The starting design was a helical minibinder of 64 residues, modelled against a bacterial YdhG-like domain-containing protein. All structures and binding effects described here were predicted by computation, and none was measured in a laboratory.

Target sequence: MADDSDVTAFLATVPDAQRRADAERLCELAAEVTGAPPALWSGSIIGFGSHHYRYESGREGDTPAIGFSPRKAALVLYYLPDDESLRARLGSHTTGKGCVYVKRLADVDEEVLGELIRAAFQTRNVT

Starting binder sequence: SIDAEFEALELLFEKYRGDPEVLEALSKAMSKIINRAGSKKISPAHMFVYARVRDALDRLREAQ

Modelled complex:
């Protein structure tokens, strides 16, 4: 199990100070609304909670219930629910397959973001 | 099956995760499967494999 020190070390590698600060704040928000500690997945995705899966072959694995990655161009948030009403109120963002791109946390409503994160976690986390 | 396709692509990702040309090909293959299958046929596991491939590729390119 990855611990907080891996996430802290990873965040220290983010060169842009604004991106790093936003990632740190996003970790705080996500931990608060989910009650789950941050963990580093796949070396570069900060995740919260878990969801177990099994392929038809019988091979198994886990995915975080929600997560994000601080990238050069944006924060990439994974698995926010496709809730049209909440997303319309979120603020400035763009979308990709299974993800939402946010350039700066100042551009979004953190209460709305927290609701989206909580909803994703409640649906996807296996407890 | 979609499940078998994603498992095979995930195994290739694990083997070649440092190779941006391979990751680009994997990303395109996964995107085509997602588009073809529609959201009801794509599982959380499939989307996480895609997310990991995209993240790894983007990080490699940003290091250039």
């Amino acid at each position: 199990m990855a611990d907080d020190s891996d996430v802290t070390a990873f965040l220290a590698t983010v060169p842009d100070a604004q991106r790093r600060a936003d990632a740190e704040r996003l970790c705080e928000l996500a931990a608060e609304v989910t009650g789950a500690p941050p963990a580093l997945w796949s070396g570069s995705i900060i995740g919260f909670g878990s969801h177990h899966y099994r392929y038809e072959s019988g091979r198994e694995g886990d995915t975080p219930a929600i997560g994000f990655s601080p990238r050069k161009a944006a924060l990439v948030l994974y698995y926010l629910p496709d809730d049209e009403s909440l997303r319309a109120r979120l603020g400035s963002h763009t979308t990709g397959k299974g993800c939402v791109y946010v350039k700066r946390l100042a551009d979004v409503d953190e209460e709305v973001l927290g609701e989206l994160i909580r909803a994703a976690f409640q649906t996807r986390n296996v407890t | 099956s979609i499940d078998a396709e994603f498992e095979a692509l995930e195994l290739l990702f694990e083997k070649y995760r440092g190779d941006p040309e391979v990751l680009e090909a994997l990303s395109k293959a996964m995107s085509k499967i997602i588009n073809r299958a529609g959201s009801k046929k794509i599982s959380p596991a499939h989307m996480f494999v895609y997310a990991r491939v995209r993240d790894a590729l983007d990080r490699l390119r940003e290091a250039q």

The binder's first helix lay along a target strand and loop, with its Asp3 against target Tyr55 and Glu56, and its Glu7 and Glu10 forming salt bridges to target Arg59. The second helix met target Lys97 through Ile34 and Asn35. The third set Phe48 against target Trp41, Thr63 and Pro64, and Ala51 against target Tyr78, while its Asp55, Asp58 and Glu62 paired with target Arg71. Both chains had an arginine at position 59, so the two need keeping apart. Each variant made its changes to the running best binder, initially this starting design.

The model suggested that Arg52Leu + Glu62Ile left affinity for the target lower than before. Binder Glu62 had formed a salt bridge with target Arg71 and a hydrogen bond to the backbone of target Lys72. Isoleucine could supply neither and simply rested against that lysine. Leucine at binder position 52 only grazed target Ser42, where arginine had packed, so either change could have contributed.

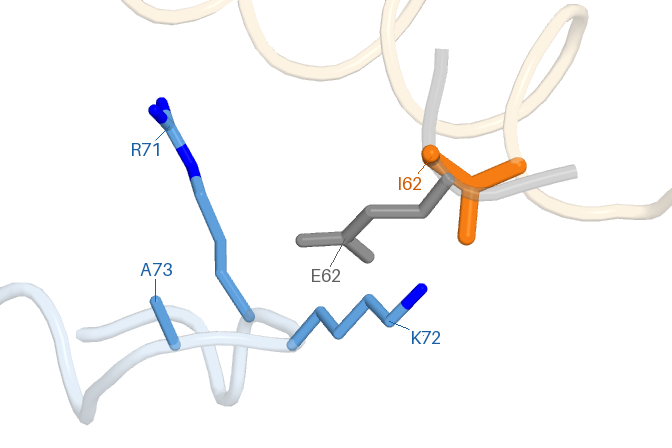
Glu62Ile is shown near target Arg71 and Lys72, with the old side chain gray, the new one orange and target residues blue. Here and below, any dashes link polar atoms that lie close in one sampled model; the text follows the consensus of the predictions, so the two can differ.

Glu7Trp + Arg52Asn appeared strongly detrimental to predicted binding. The binder could not be placed reliably, leaving no new contacts to interpret. Its Glu7 had hydrogen-bonded to target Ser57 and paired with target Arg59, a polar setting that may suit a bulky, uncharged ring poorly, although the second change could also have been responsible.

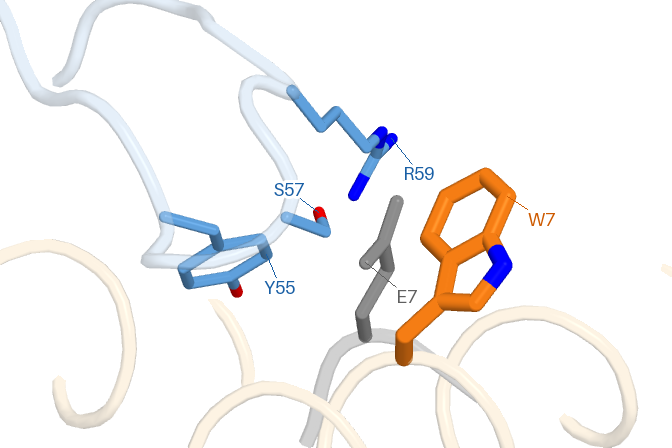
Glu7Trp is shown with target Tyr55, Ser57 and Arg59.

Binding was modelled for Ile34Phe + Phe48Leu, which weakened it. Binder position 34 still lay against target Lys97. Leucine at position 48 kept target Thr63 and Pro64 and reached Tyr79, but lost Trp41. Giving up that aromatic partner may have cost more than was gained from new contacts, such as binder Met47 against target Gly98.

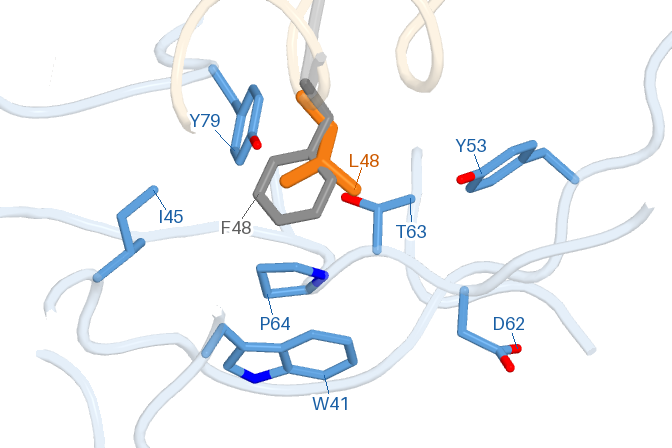
Phe48Leu is shown among target Trp41, Thr63, Pro64 and Tyr79.

Glu10Val + Arg59Tyr, compared with the running best, was predicted to reduce affinity. Binder Glu10 had hydrogen-bonded to target Tyr53 and Tyr55 and paired with target Arg59, whereas the short, nonpolar valine found no lasting partner. The new tyrosine only brushed target Arg71, giving up the binder arginine's packing against target Phe10 and Ser44.

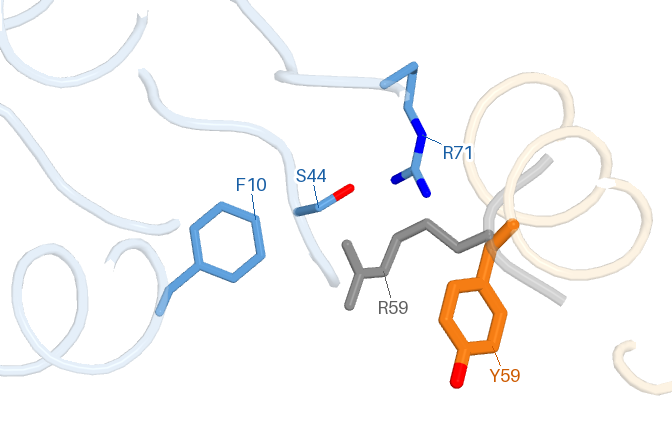
Binder Arg59Tyr is shown beside target Phe10, Ser44 and Arg71.

The model suggested that Phe13Leu + Ala45Val lowered affinity. Binder position 13 had no persistent target contact before or after. Valine at position 45 kept alanine's contact with target Tyr53 and added Tyr55 and Thr63. The contacts did not explain the loss, a reminder that touching more of a target need not improve a design.

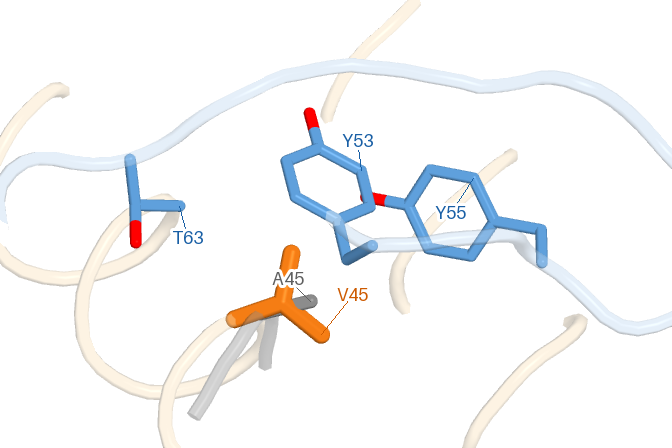
Ala45Val is shown with target Tyr53, Tyr55 and Thr63.

Glu7Met + Asn35His appeared detrimental to computed binding. Methionine lay against target Tyr55, Ser57 and Arg59, the same neighbours as glutamate, but without the hydrogen bond or salt bridge. Histidine lost the hydrogen bond from binder Asn35 to target Lys97. Packing alone seemed a poor substitute for these polar interactions.

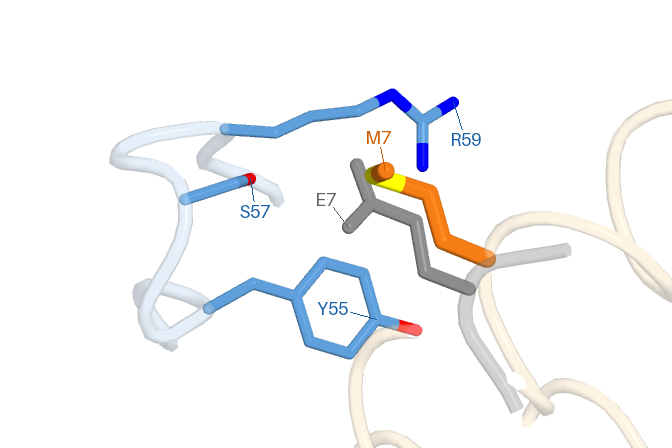
Glu7Met is shown beside target Tyr55, Ser57 and Arg59.

Binding was evaluated for Glu10Lys + Leu11Glu, which hurt it in the prediction. Lysine lost the hydrogen bonds to target Tyr53 and Tyr55 and brought a positive charge close to target Arg59. The binder's new Glu11 formed a salt bridge with that arginine, but moving the acid one position along apparently did not compensate.

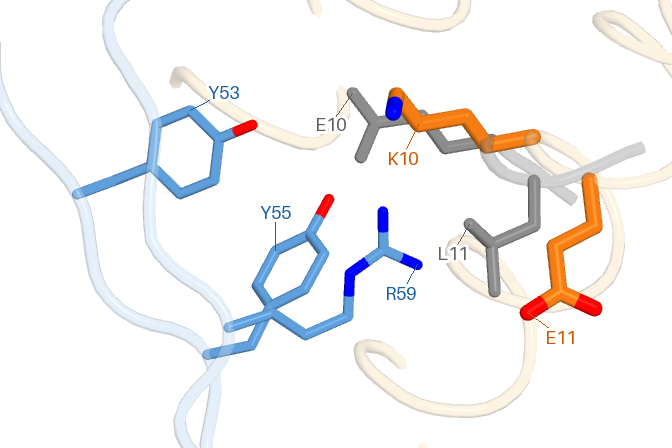
Glu10Lys + Leu11Glu is shown with target Tyr53, Tyr55 and Arg59.

Asp3Ala + Arg54Lys was predicted to reduce affinity relative to the running best. Despite sitting near a like charge, binder Asp3 had packed against target Glu56 and hydrogen-bonded to its backbone. Alanine kept only a glancing contact with target Tyr55, and binder Ser1 also lost its bond to target Glu56. Binder position 54 remained at the fringe of target Arg71, making the loss of aspartate the likelier cause.

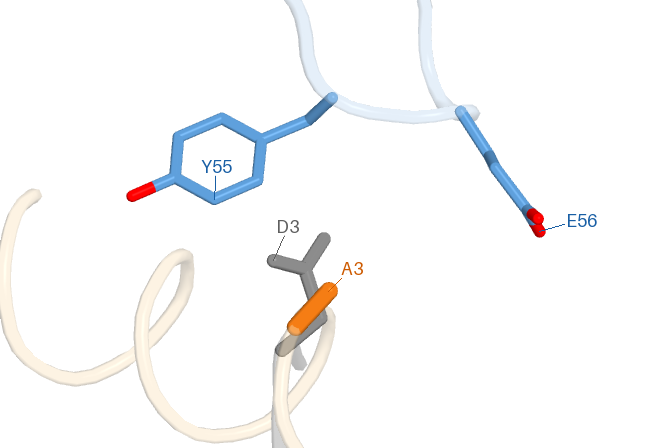
Asp3Ala is shown beside target Tyr55 and Glu56.

The model suggested that Glu7Lys + Glu10Asp left affinity lower than before. Lysine still lay against target Ser57 and Arg59, but the hydrogen bond and salt bridge were gone. The shorter acid at binder position 10 scarcely reached target Tyr55. Neither position now paired with target Arg59, which plausibly loosened the first helix's hold.

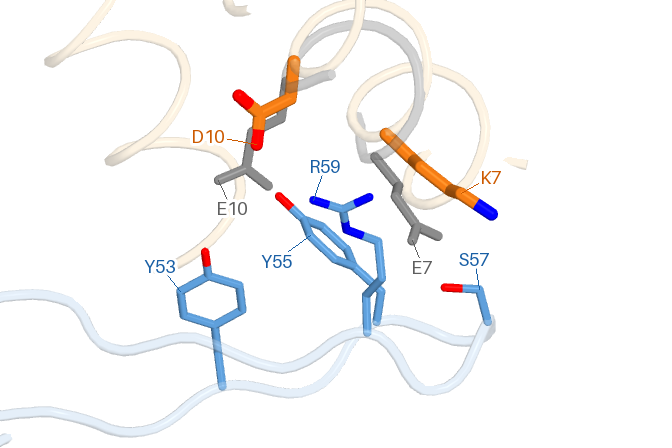
Glu7Lys + Glu10Asp is shown with target Tyr53, Tyr55, Ser57 and Arg59.

Glu10Tyr + Ala51Arg appeared highly detrimental to modelled binding. No dependable bound arrangement emerged. Tyrosine removed an acid that had paired with target Arg59, while arginine put a long, charged chain where a methyl group had met target Tyr78. Lost attraction and crowding were both possible causes.

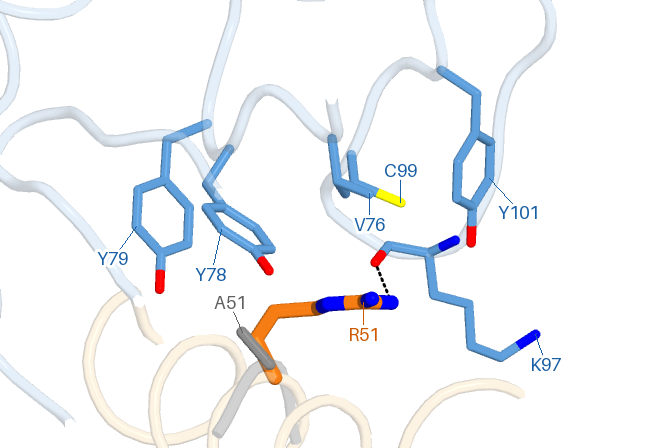
Ala51Arg is shown among target Tyr78, Tyr79, Lys97 and Tyr101.

Binding was computed for Ile34Gln + Arg52Asp, which weakened it. Glutamine stayed against target Lys97, and aspartate made a hydrogen bond to target Ser42 in place of arginine's packing. These contacts offered no clear explanation, though binder position 52 may have preferred a long, positive side chain.

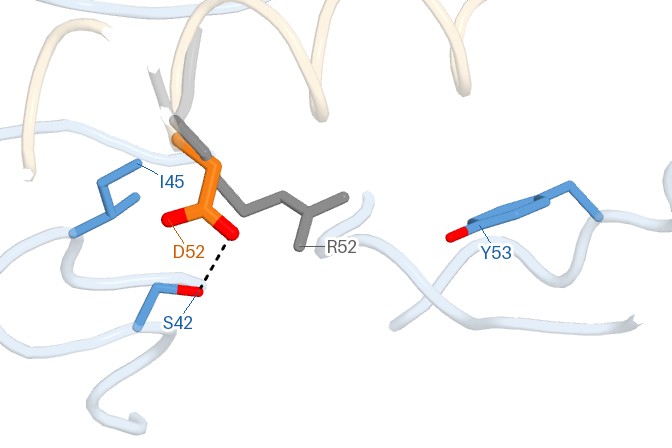
Arg52Asp is shown near target Ser42, Ile45 and Tyr53.

Asp3Ala + Leu11Asp, compared with the running best, was predicted to reduce affinity. Alanine made no stable target contact, and the bond from binder Ser1 to target Glu56 again disappeared. Binder Asp11 gained a salt bridge to target Arg59, which leucine had only skimmed, but this seemingly could not offset the losses at the start of the helix.

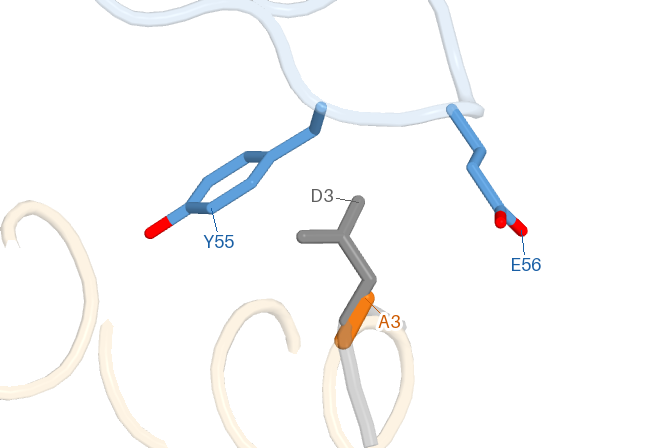
Asp3Ala is shown with target Tyr55 and Glu56.

The model suggested that Glu10Asp + Phe48Met lowered affinity. Aspartate retained the hydrogen bond to target Tyr55 and the salt bridge to target Arg59, but lost Tyr53. Methionine kept target Thr63 and Pro64 and gained packing and a backbone hydrogen bond with target Tyr79. Like leucine before it, however, it lost target Trp41, again suggesting a role for the aromatic ring.

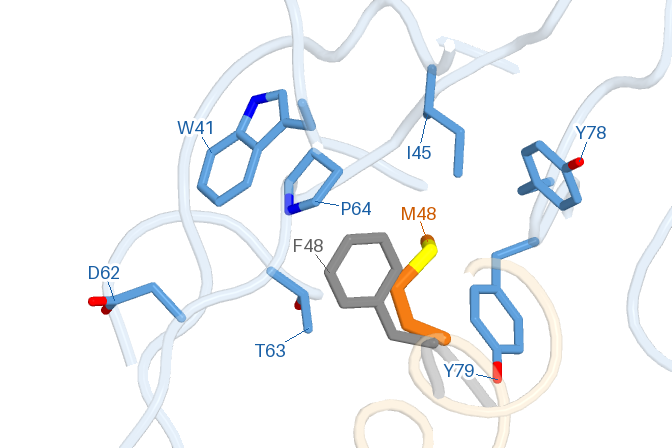
Phe48Met is shown among target Trp41, Thr63, Pro64 and Tyr79.

Ala51Leu + Arg59Ala appeared strongly beneficial to predicted binding, and both changes were carried forward as the new running best. Leucine extended alanine's contact with target Tyr78 to Tyr79, a natural pairing of a nonpolar chain with aromatic rings, and binder Met47 gained contact with target Gly98. Alanine at binder position 59 gave up packing but removed a positive charge beside target Arg71. Better filling and less repulsion may both have helped, although the earlier variant containing Arg59Tyr had also removed that charge and fared worse.

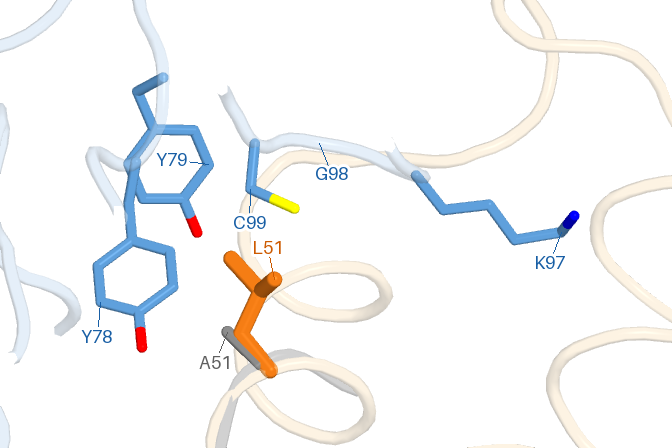
Ala51Leu is shown with target Tyr78, Tyr79, Lys97 and Gly98.

Binding was evaluated for Phe13Tyr + Glu14Ile, which neither clearly helped nor hurt it in the model. Tyrosine added a hydrogen bond to target Ser42, and binder Arg54 gained one to target Tyr101. Isoleucine lost the salt bridge that binder Glu14 made with target Arg59 in the running best. Gains and losses may have cancelled, and the pair was not kept.

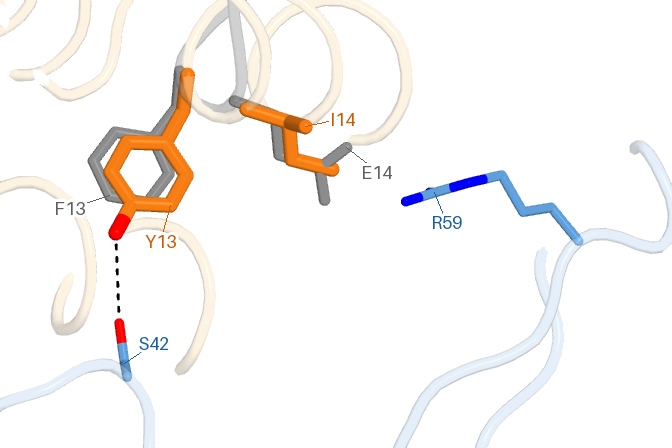
Phe13Tyr + Glu14Ile is shown near target Ser42 and Arg59.

Asn35Met + Leu51Gly was predicted to reduce affinity sharply against the running best. The model could not settle on a bound position. Glycine removed the side chain that had met target Tyr78 and Tyr79, and it also tends to destabilize helices. Methionine meanwhile removed the amide that had hydrogen-bonded to target Lys97, so both changes could have mattered.

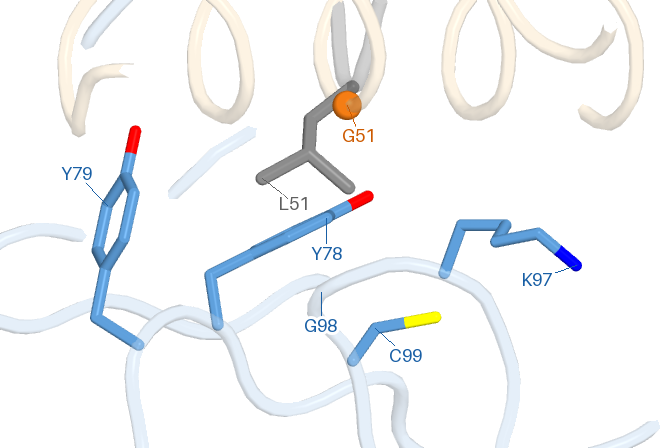
Leu51Gly is shown beside target Tyr78, Tyr79, Lys97 and Gly98.

The model suggested that Glu10Asp + Arg52Lys left affinity higher than before, and both changes joined the running best. Aspartate kept only the hydrogen bond to target Tyr55, and binder positions 10 and 14 both lost their salt bridges to target Arg59. Lysine rested against target Ser42 as arginine had. Elsewhere, binder Arg17 gained a hydrogen bond to that serine's backbone, while binder Met47 and Glu62 gained packing against target Lys97 and Arg71, respectively. The changed residues' own contacts did not explain the improvement, which may have come from a small shift in how the binder sat.

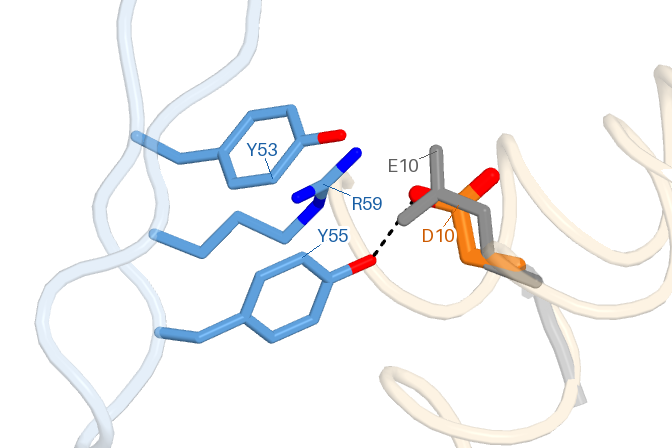
Glu10Asp is shown with target Tyr53, Tyr55 and Arg59.

Asp3Tyr + Leu51Trp appeared strongly detrimental to computed binding and was not kept. Tyrosine touched target Glu56 but lost the bond to its backbone and the packing against target Tyr55. Tryptophan retained target Tyr78 and Tyr79, reached Gly98 and hydrogen-bonded to the backbone of target Lys97. However, binder Met47 and Glu62 lost their packing against target Gly98 and Arg71, respectively. The large ring may have displaced the third helix, though its effect could not be separated from the loss of binder Asp3.

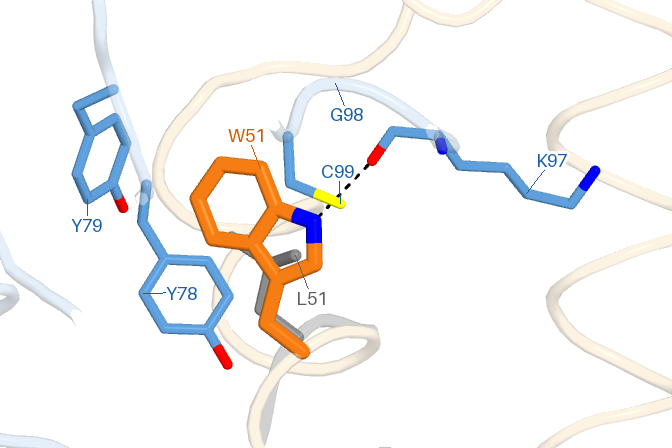
Leu51Trp is shown among target Tyr78, Tyr79, Lys97 and Gly98.

The best design overall carried Glu10Asp + Ala51Leu + Arg52Lys + Arg59Ala. It was predicted to bind far better than the starting design, and its interface was modelled with confidence.

Final binder sequence: SIDAEFEALDLLFEKYRGDPEVLEALSKAMSKIINRAGSKKISPAHMFVYLKVRDALDALREAQ

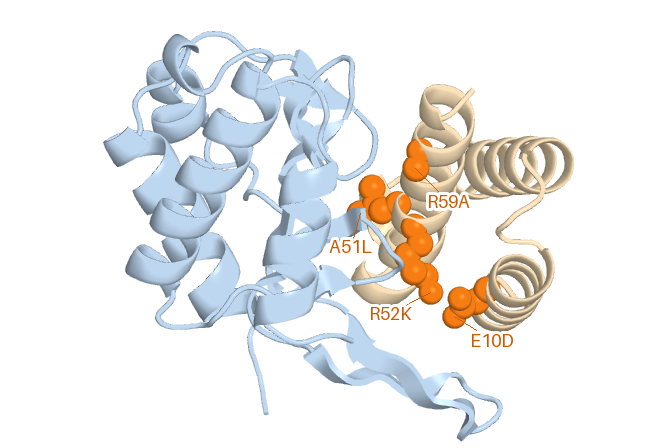
The whole final complex is shown with the target pale blue, the binder pale orange and the side chains that differ from the start as orange spheres.

Because every variant carried paired changes, the preferences of single positions remained inferences. On the binder's third helix, the predictions favored a nonpolar centre: aromatic Phe48 against target Trp41, and a medium-sized Leu51 against target Tyr78 and Tyr79. Variants with glycine, arginine or tryptophan at position 51 all fared far worse. They also favored a long, positive side chain at binder position 52 beside target Ser42. Around target Arg71, the preferred arrangement kept the binder's acidic Asp55 and Glu62, with a small, neutral residue at binder position 59.

On the binder's other helices, the predictions favored keeping polar partners: Asp3 for the backbone of target Glu56, Glu7 for target Ser57 and Arg59, an acid at position 10 for target Tyr55, and Asn35, beside nonpolar Ile34, for target Lys97. Aspartate at position 10 appeared in both losing and winning variants, so its value could not be judged apart from its companions. The changes to avoid were lysine at binder positions 7 or 10 near target Arg59, loss of the ring at position 48, and the exchange of established hydrogen bonds for nonpolar bulk.